# Fitting a helical minibinder to a YcgL domain

A binder that covers a protein's β-strands must bury nonpolar side chains while accommodating the polar backbone and charges among them. The YcgL domain-containing protein COA71_12265, from Gammaproteobacteria, poses this problem with strands rich in hydrophobic residues, bordered by loops bearing lysine and arginine. The binder is a 93-residue helical miniprotein. All structures and binding outcomes here are computed, not measured.

Target sequence, possibly one domain of the protein: MKPVLCTIYKGSREDALYLYVAKSNDLSQLPEELMSRMGELKKVMTLILSTDRKLARVKAETVLEEIEKNGYFLQLPPEFDPAVITYGS

Starting binder: SNLLLIYEFHTMLMSLLAADGGGGQEKLIRIQAENKELQKLFDKVEDSDGKDKKVNKKYVKAFRKALKKNLKNPKLRKKLDKIADAVIAKIDQ

The predicted pose of the binder on its target:
């Protein structure tokens, strides 16, 4: 399986909202509604993803499938994901 | 160029924090995204196409330092040091 370079961006408008895009992809092709929500993008880091790599909340396979299907993967903050279990002490 | 080595460094850190469970990966992303020194160094790494060994090592060292401030598990701290040391050694080759 050939690995994919995936860049993570943060937007200027919402904290903890992270956008994953293949490094080879043209950001100008992303939907206008997404870009409006993100504001100005800042690179955070670039990863080398393959289906055998494990990411904590989301599998690398899921990220890669979404990038292939939609051209991006948008990671929402935990407080907007009702499936996320909050751990008390 | 050591650009792919820097990208592998990021990936190894993401995998390391996968075992942490409690939002460790989001914590990693936030540490880089909110640290002006890390942002500036990563920009320099990419601007030089990973060819500036001094900048590459400075970035890896700065990231390790910032992440260790947020890691309390001694096993994870030790694994982080091993990852960073291995990457720095490869940069020096």
């Amino acid at each position: 399986m050939k690995p994919v370079l995936c860049t993570i961006y943060k937007g200027s408008r919402e904290d903890a909202l992270y956008l994953y895009v293949a490094k080879s992809n043209d950001l100008s092709q992303l939907p206008e509604e997404l870009m409006s929500r993100m504001g100005e993008l800042k690179k955070v880091m670039t990863l080398i993803l393959s289906t055998d790599r494990k990411l904590a909340r989301v599998k690398a396979e899921t990220v890669l499938e979404e990038i292939e299907k939609n051209g991006y993967f948008l990671q929402l903050p935990p407080e907007f994901d009702p499936a996320v279990i909050t751990y008390g002490s | 160029s050591n650009l792919l080595l820097i990208y592998e460094f990021h990936t190894m850190l993401m995998s390391l924090l996968a075992a942490d469970g409690g939002g460790g990966q989001e914590k990693l992303i936030r540490i880089q995204a909110e640290n002006k020194e890390l942002q500036k160094l990563f920009d320099k790494v990419e601007d030089s196409d990973g060819k500036d060994k001094k900048v590459n090592k400075k970035y890896v060292k700065a990231f390790r330092k910032a992440l260790k401030k947020n890691l309390k598990n001694p096993k994870l701290r030790k694994k982080l040091d091993k990852i960073a040391d291995a990457v720095i050694a490869k940069i020096d080759q």

Each variant is made by editing the best design so far.

## Helix 3 beside the target's strand

The first edit, F42W, enlarges a helix 3 phenylalanine that rests on target V44 and M45. Against the starting design, this variant loses on predicted affinity. The tryptophan keeps M45 but not V44, and binder L4 and Y7 lose target L5 and K23, respectively. New contacts form elsewhere, so the larger ring may be reseating the binder to no net benefit.

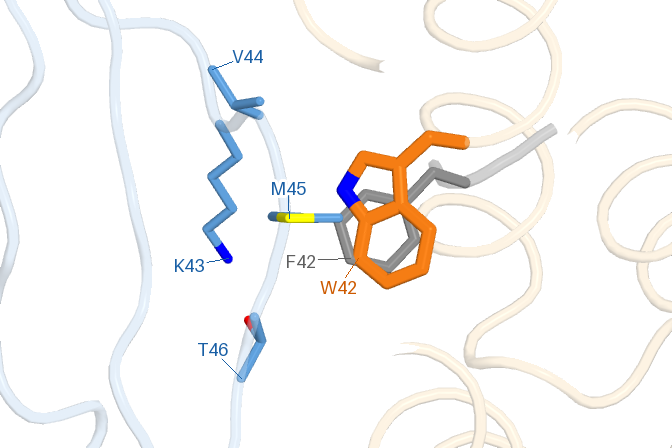
F42W beside target K43, V44, M45 and T46, with the old side chain gray, the new one orange and target residues blue. Each close-up shows one of several predicted models, with close polar atoms joined by dashes; the text follows the consensus of the predictions, so the two can differ.

D43Q neutralizes a binder aspartate that forms a salt bridge with target K42. The model finds essentially no change in affinity. The glutamine has no lasting target contact, which suggests that the ion pair contributes little, as is common where water competes for both charges.

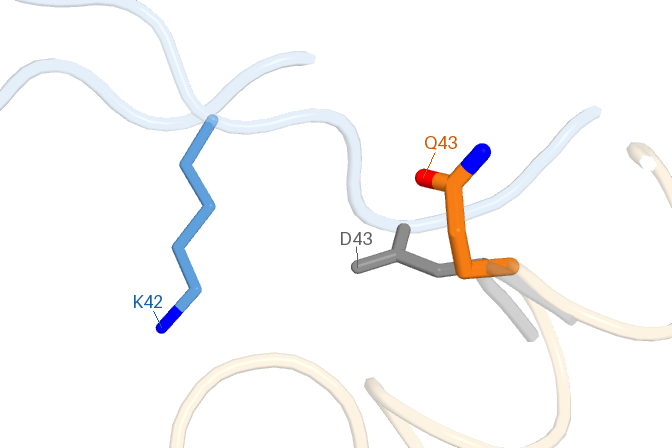
D43Q near target K42.

## Helices 1 and 2 across strands and loop

S15E+Q25P+R30A+A89K alters four positions. Binder S15 grazes target R53, Q25 lies against A56 and hydrogen-bonds to its backbone, R30 brushes Y18, and A89 makes no stable contact. The prediction is about level with the start. E15 gains a salt bridge to R53, P25 gives up A56, A30 still only brushes Y18, and K89 stays unengaged. Gains and losses may cancel, or each may be small.

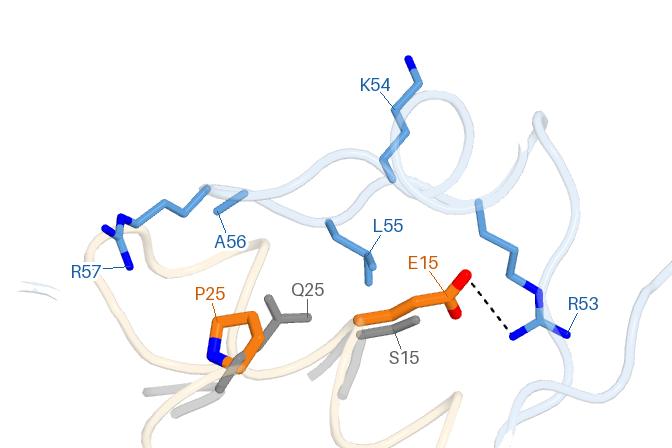
Q25P and S15E along the target loop from R53 to R57.

H10I replaces a helix 1 histidine that contacts target M45 and hydrogen-bonds to the backbone of T46. The variant ties on predicted affinity. Isoleucine keeps M45 but cannot make the hydrogen bond. Binder I29 and F42 pick up target M45 and T46, respectively, perhaps offsetting this and other lost contacts.

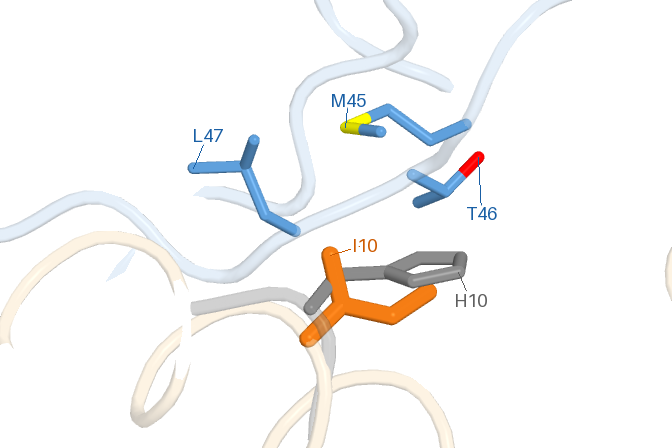
H10I beside target M45, T46 and L47.

L28W puts a bulky ring in place of a helix 2 leucine that only skims target M45. The computed result is a loss in affinity. W28 does lie against M45, but binder H10 and F63 both lose their hold on it. The ring seems to displace neighbors that were already covering the methionine.

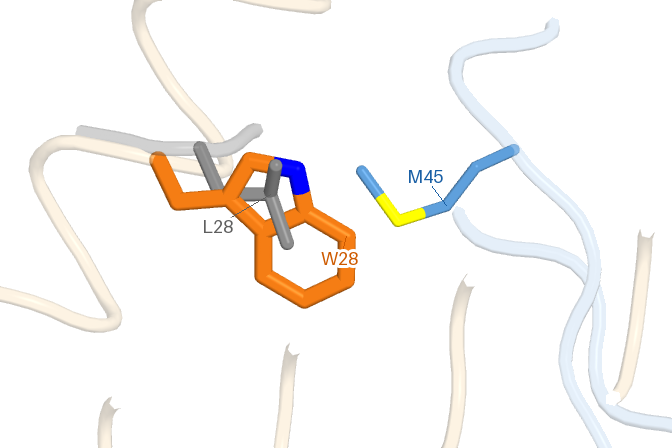
L28W next to target M45.

Y7F+M14T+Q39E+E46S edits helices 1 and 3. Binder Y7 spans target L5, K23, T46 and I48, M14 rests on L47, Q39 lies against K42, and E46 pairs with K23 and K43. The combination is a predicted regression. F7 loses I48, T14 hardly reaches L47, and S46 loses both salt bridges, although E39 gains one with K42. Thinner hydrophobic packing is a plausible cause, but no single edit can be blamed.

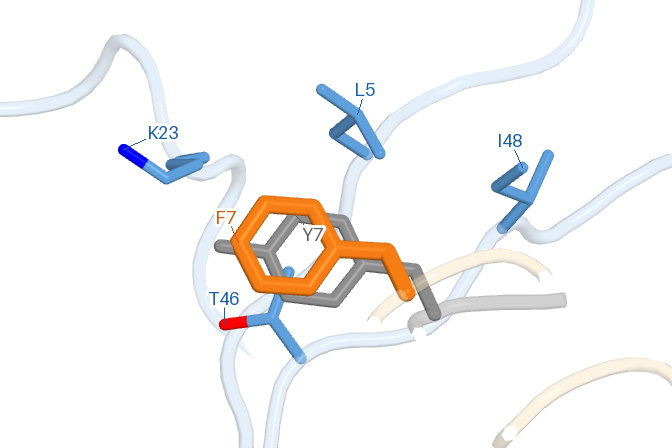
Y7F among target L5, K23, T46 and I48.

A18G removes a binder methyl group that lightly touches target K54, L55 and A56. In the model, it ties with the best design so far. Glycine retains a faint contact with A56, and the methyl apparently buries too little to matter here.

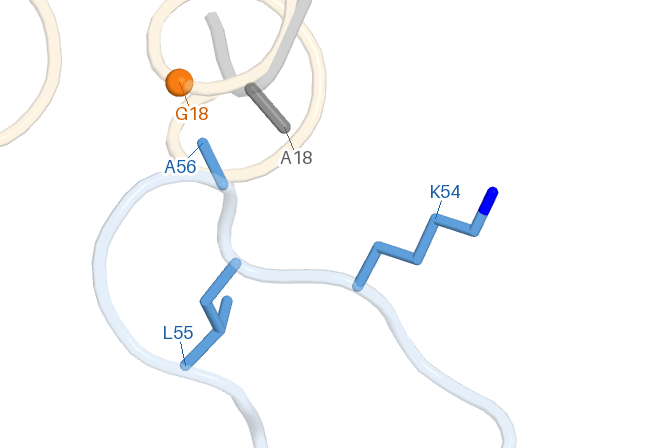
A18G beside target K54, L55 and A56.

## The lysine rim

E46D shortens the binder glutamate that bridges target K23 and K43. Predicted affinity is about unchanged. Aspartate reaches only K43, so the pairing with K23 appears dispensable.

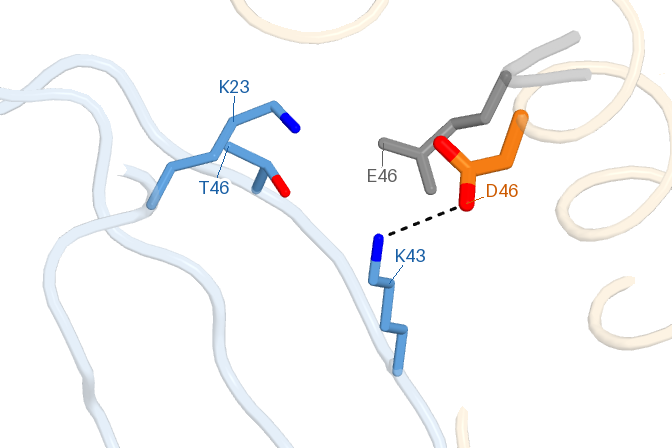
E46D near target K23, K43 and T46.

E46P removes the charge from that same bridging position. This too is computed to be no real change from the best design so far. Proline makes no persistent target contact, and binder L4 slips off target L5. Both salt bridges therefore seem to add little, making E46S a less likely cause of the earlier combined loss.

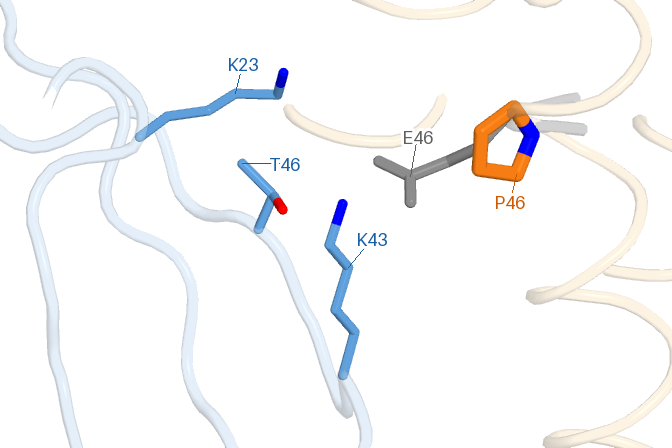
E46P near target K23, K43 and T46.

## Helix 2 and its neighbors

L28H tries a smaller, more polar ring in place of the leucine at the edge of target M45. The variant loses on predicted affinity. Like tryptophan, histidine contacts M45 while binder F63 loses it. A flat, rigid ring may fit this space less well than a branched aliphatic chain.

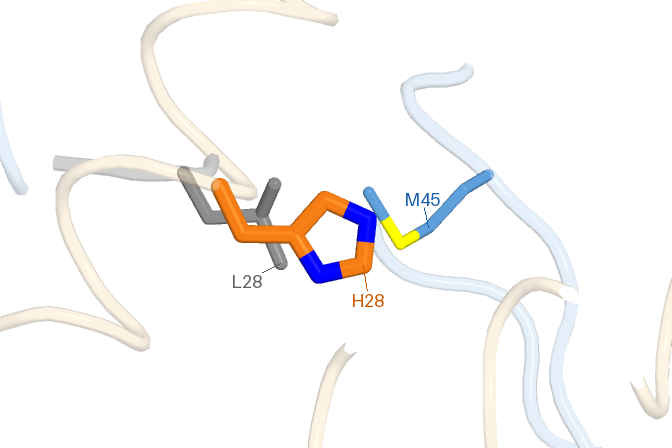
L28H next to target M45.

R30L replaces the helix 2 arginine that brushes target Y18. The model gives a gain in affinity, and this becomes the best design so far. Leucine lies against target K10, binder A18 settles onto K54 and L55, and I29 reaches V44, while a few other contacts with V44 and M45 lapse. Removing a positive charge near a lysine could help in this pose, but the contacts shift too widely to establish a cause.

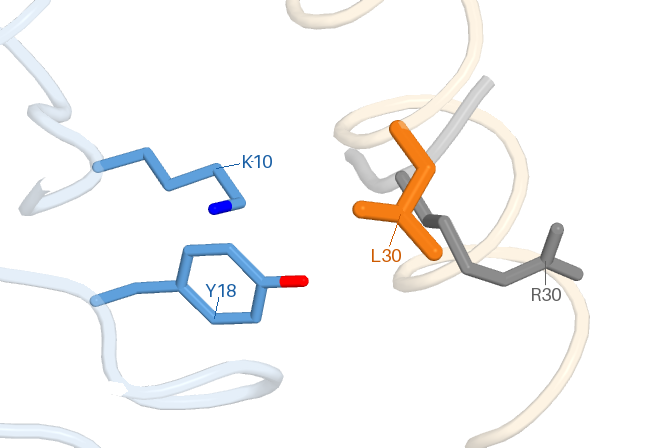
R30L beside target K10 and Y18.

T11D+Q25E+F42W+L76N is built on the R30L design. Binder T11 hydrogen-bonds to the backbone of target I48 and touches R53. Q25 contacts L55 and A56, including the A56 backbone, F42 rests on M45, and L76 has no stable target contact. The variant is a predicted improvement, and all four edits are carried forward.

The binder shifts its pose. D11 forms a salt bridge and a backbone hydrogen bond with target R53, which also gains binder M14 and S15 while losing its salt bridge to E8. E25 and W42 keep their predecessors' contacts, and N76 remains unengaged. Acidic side chains plausibly suit this basic loop, but the credit belongs to the set. F42W alone was unfavorable in the starting design, so it may either be helped by its new context or be outweighed by the other edits.

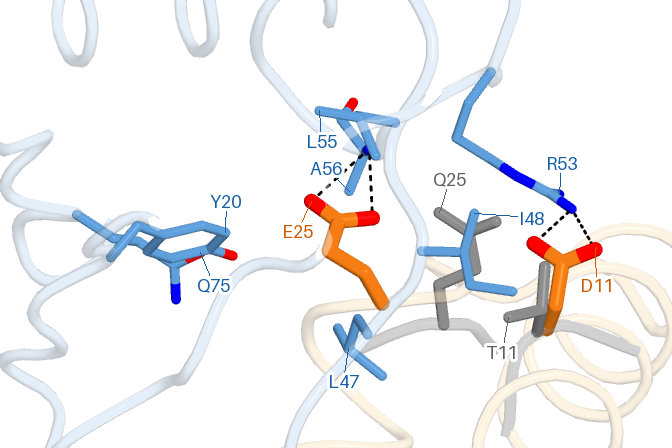
Q25E and T11D near target I48, R53, L55 and A56, with the old binder laid onto the new pose.

Q32E charges a helix 2 glutamine that lies on target V44 and M45 and hydrogen-bonds to the V44 backbone. Against the best design so far, it loses on predicted affinity. Glutamate preserves the packing but not the hydrogen bond, and binder E26 loses target Q75. The likely reason is that an amide can donate a hydrogen to a backbone carbonyl, whereas a carboxylate of nearly identical shape cannot.

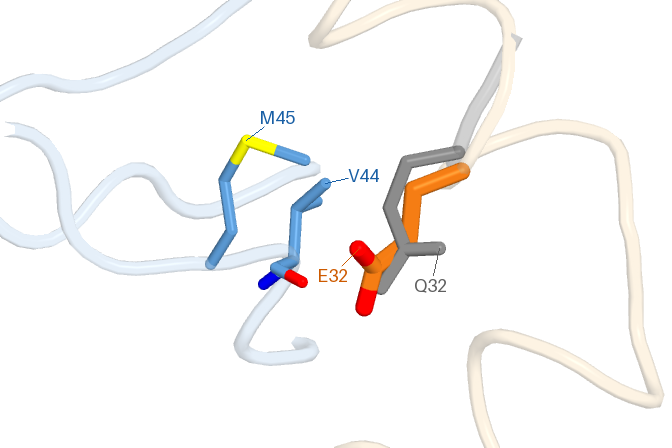
Q32E against target V44 and M45.

## Helix 1 from the strands to the basic loop

Y7M+M14R+S15I+E25L changes the contacts of binder Y7 with target L5, K23, T46 and I48, of M14 with L47 and R53, of S15 with R53, and of E25 with L55 and A56. The computed loss in affinity is large. The pose moves: M7 loses K23 but adds L47 and a backbone hydrogen bond to I48, R14 turns to L49 and the backbone of S50 and A56, and L25 moves to Y20 and K59. I15 touches R53 without serine's hydrogen bond, and binder D11 loses both its bonds to that arginine. Dismantling the network around R53 may explain part of the loss, though the edits cannot be separated.

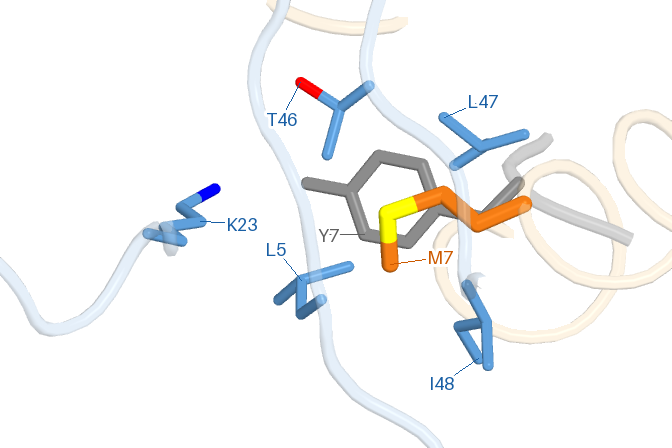
Y7M among target L5, K23, T46, L47 and I48.

Y7Q changes only the tyrosine spanning target L5, K23, T46 and I48. It is a steep predicted regression. Glutamine touches and hydrogen-bonds to T46 but abandons the other partners, and binder D11 loses its backbone hydrogen bond to target R53. A new polar bond apparently cannot replace the ring's broad coverage.

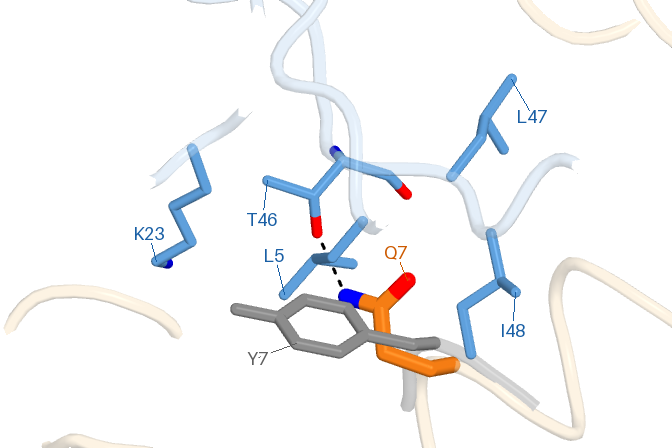
Y7Q among target L5, K23, T46, L47 and I48.

## The face of the sheet

L30R restores the original arginine at a position where leucine, in the current pose, merely grazes target Y18. The variant wins on predicted affinity and becomes the best design so far. Arginine also just grazes Y18, so the contacts do not explain the gain. Because the opposite edit was favored earlier, the preference here may depend on the pose and the surrounding sequence.

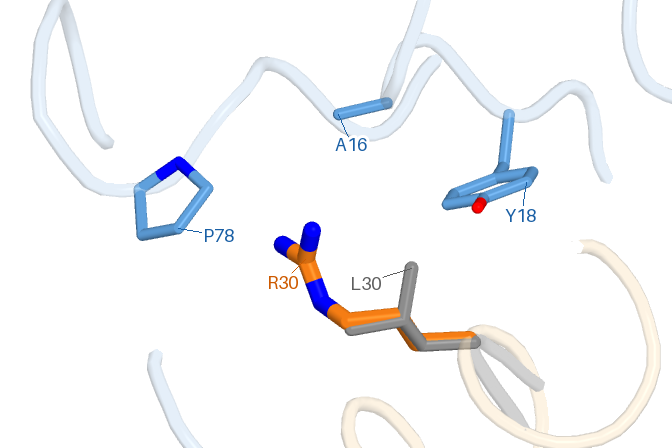
L30R near target A16, Y18 and P78.

L28Y replaces the leucine that now sits firmly on target M45. The model gives a large loss in affinity. Tyrosine keeps M45, but binder H10 loses its hydrogen bond to the T46 backbone, and binder E25 and E26 leave target A56 for other partners. As with the other rings tried here, the likely cost is disturbance of neighboring contacts.

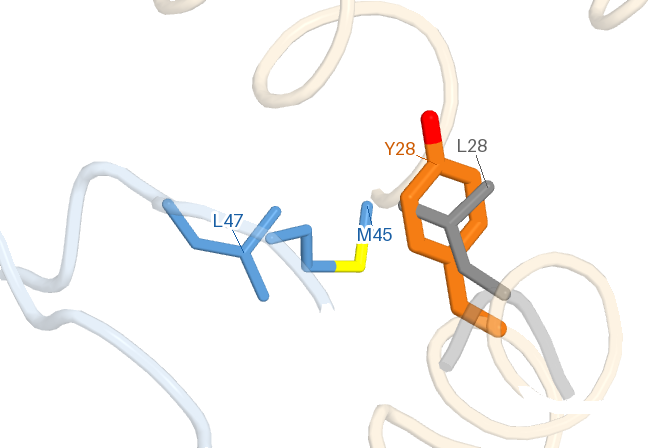
L28Y beside target M45 and L47.

Y7K substitutes a flexible cation for the ring that covers target L5, K23, T46 and I48. Predicted affinity falls far below that of the best design so far. Lysine still reaches L5 and I48, but places its charge close to target K23. Repulsion probably compounds the loss of aromatic packing.

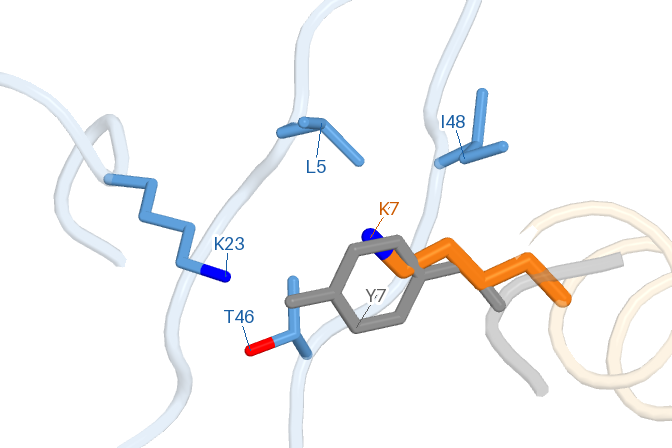
Y7K among target L5, K23, T46 and I48.

I29E puts a carboxylate where the helix 2 isoleucine nestles against target I8, Y18 and L47. The variant loses heavily on predicted affinity. The model cannot place the binder with confidence, so no new contacts can be described. Burying a charge in this hydrophobic patch is the likely obstacle.

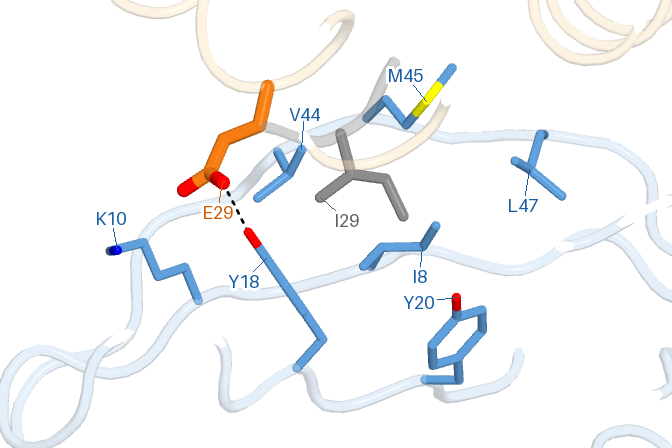
I29E at the target surface formed by I8, K10, Y18, Y20, V44, M45 and L47.

## The resulting complex

The best design overall is the L30R variant. With position 30 restored, it differs from the start by T11D+Q25E+F42W+L76N. It is predicted to bind far better than the starting design, with a confidently modelled interface.

Final binder: SNLLLIYEFHDMLMSLLAADGGGGEEKLIRIQAENKELQKLWDKVEDSDGKDKKVNKKYVKAFRKALKKNLKNPKNRKKLDKIADAVIAKIDQ

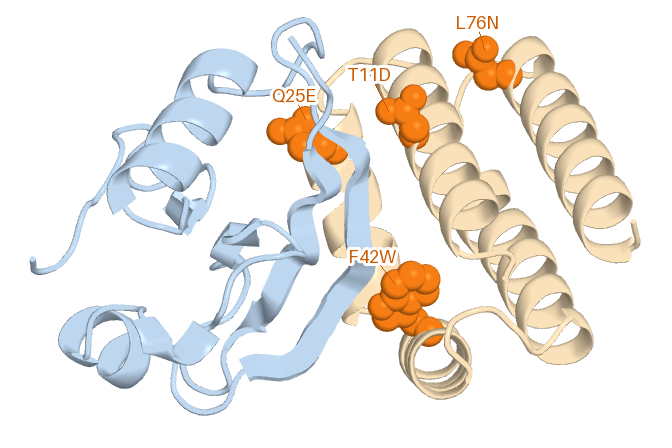
The final complex, with the target pale blue, the binder pale orange and side chains that differ from the start as orange spheres.

## What this target wants from a binder

The predictions favor nonpolar coverage of the strands: a broad aromatic side chain at binder position 7 over target L5, K23, T46 and I48, and a hydrophobic one at 29 against I8, Y18 and L47. Beside target M45, they favor leucine at 28 over every ring tried. At 32, they favor an amide that can hydrogen-bond to the target's V44 backbone.

Along the basic loop, the favored arrangement has binder D11, M14 and S15 gathered around target R53, with E25 against L55 and A56, although these residues were tested only in combinations. The salt bridges from binder positions 43 and 46 appear optional, position 10 tolerates isoleucine in the starting design, and the preference at 30 depends on context. The edits to avoid, by these predictions, are glutamine or lysine at 7, a ring at 28, and a carboxylate at 29 or 32.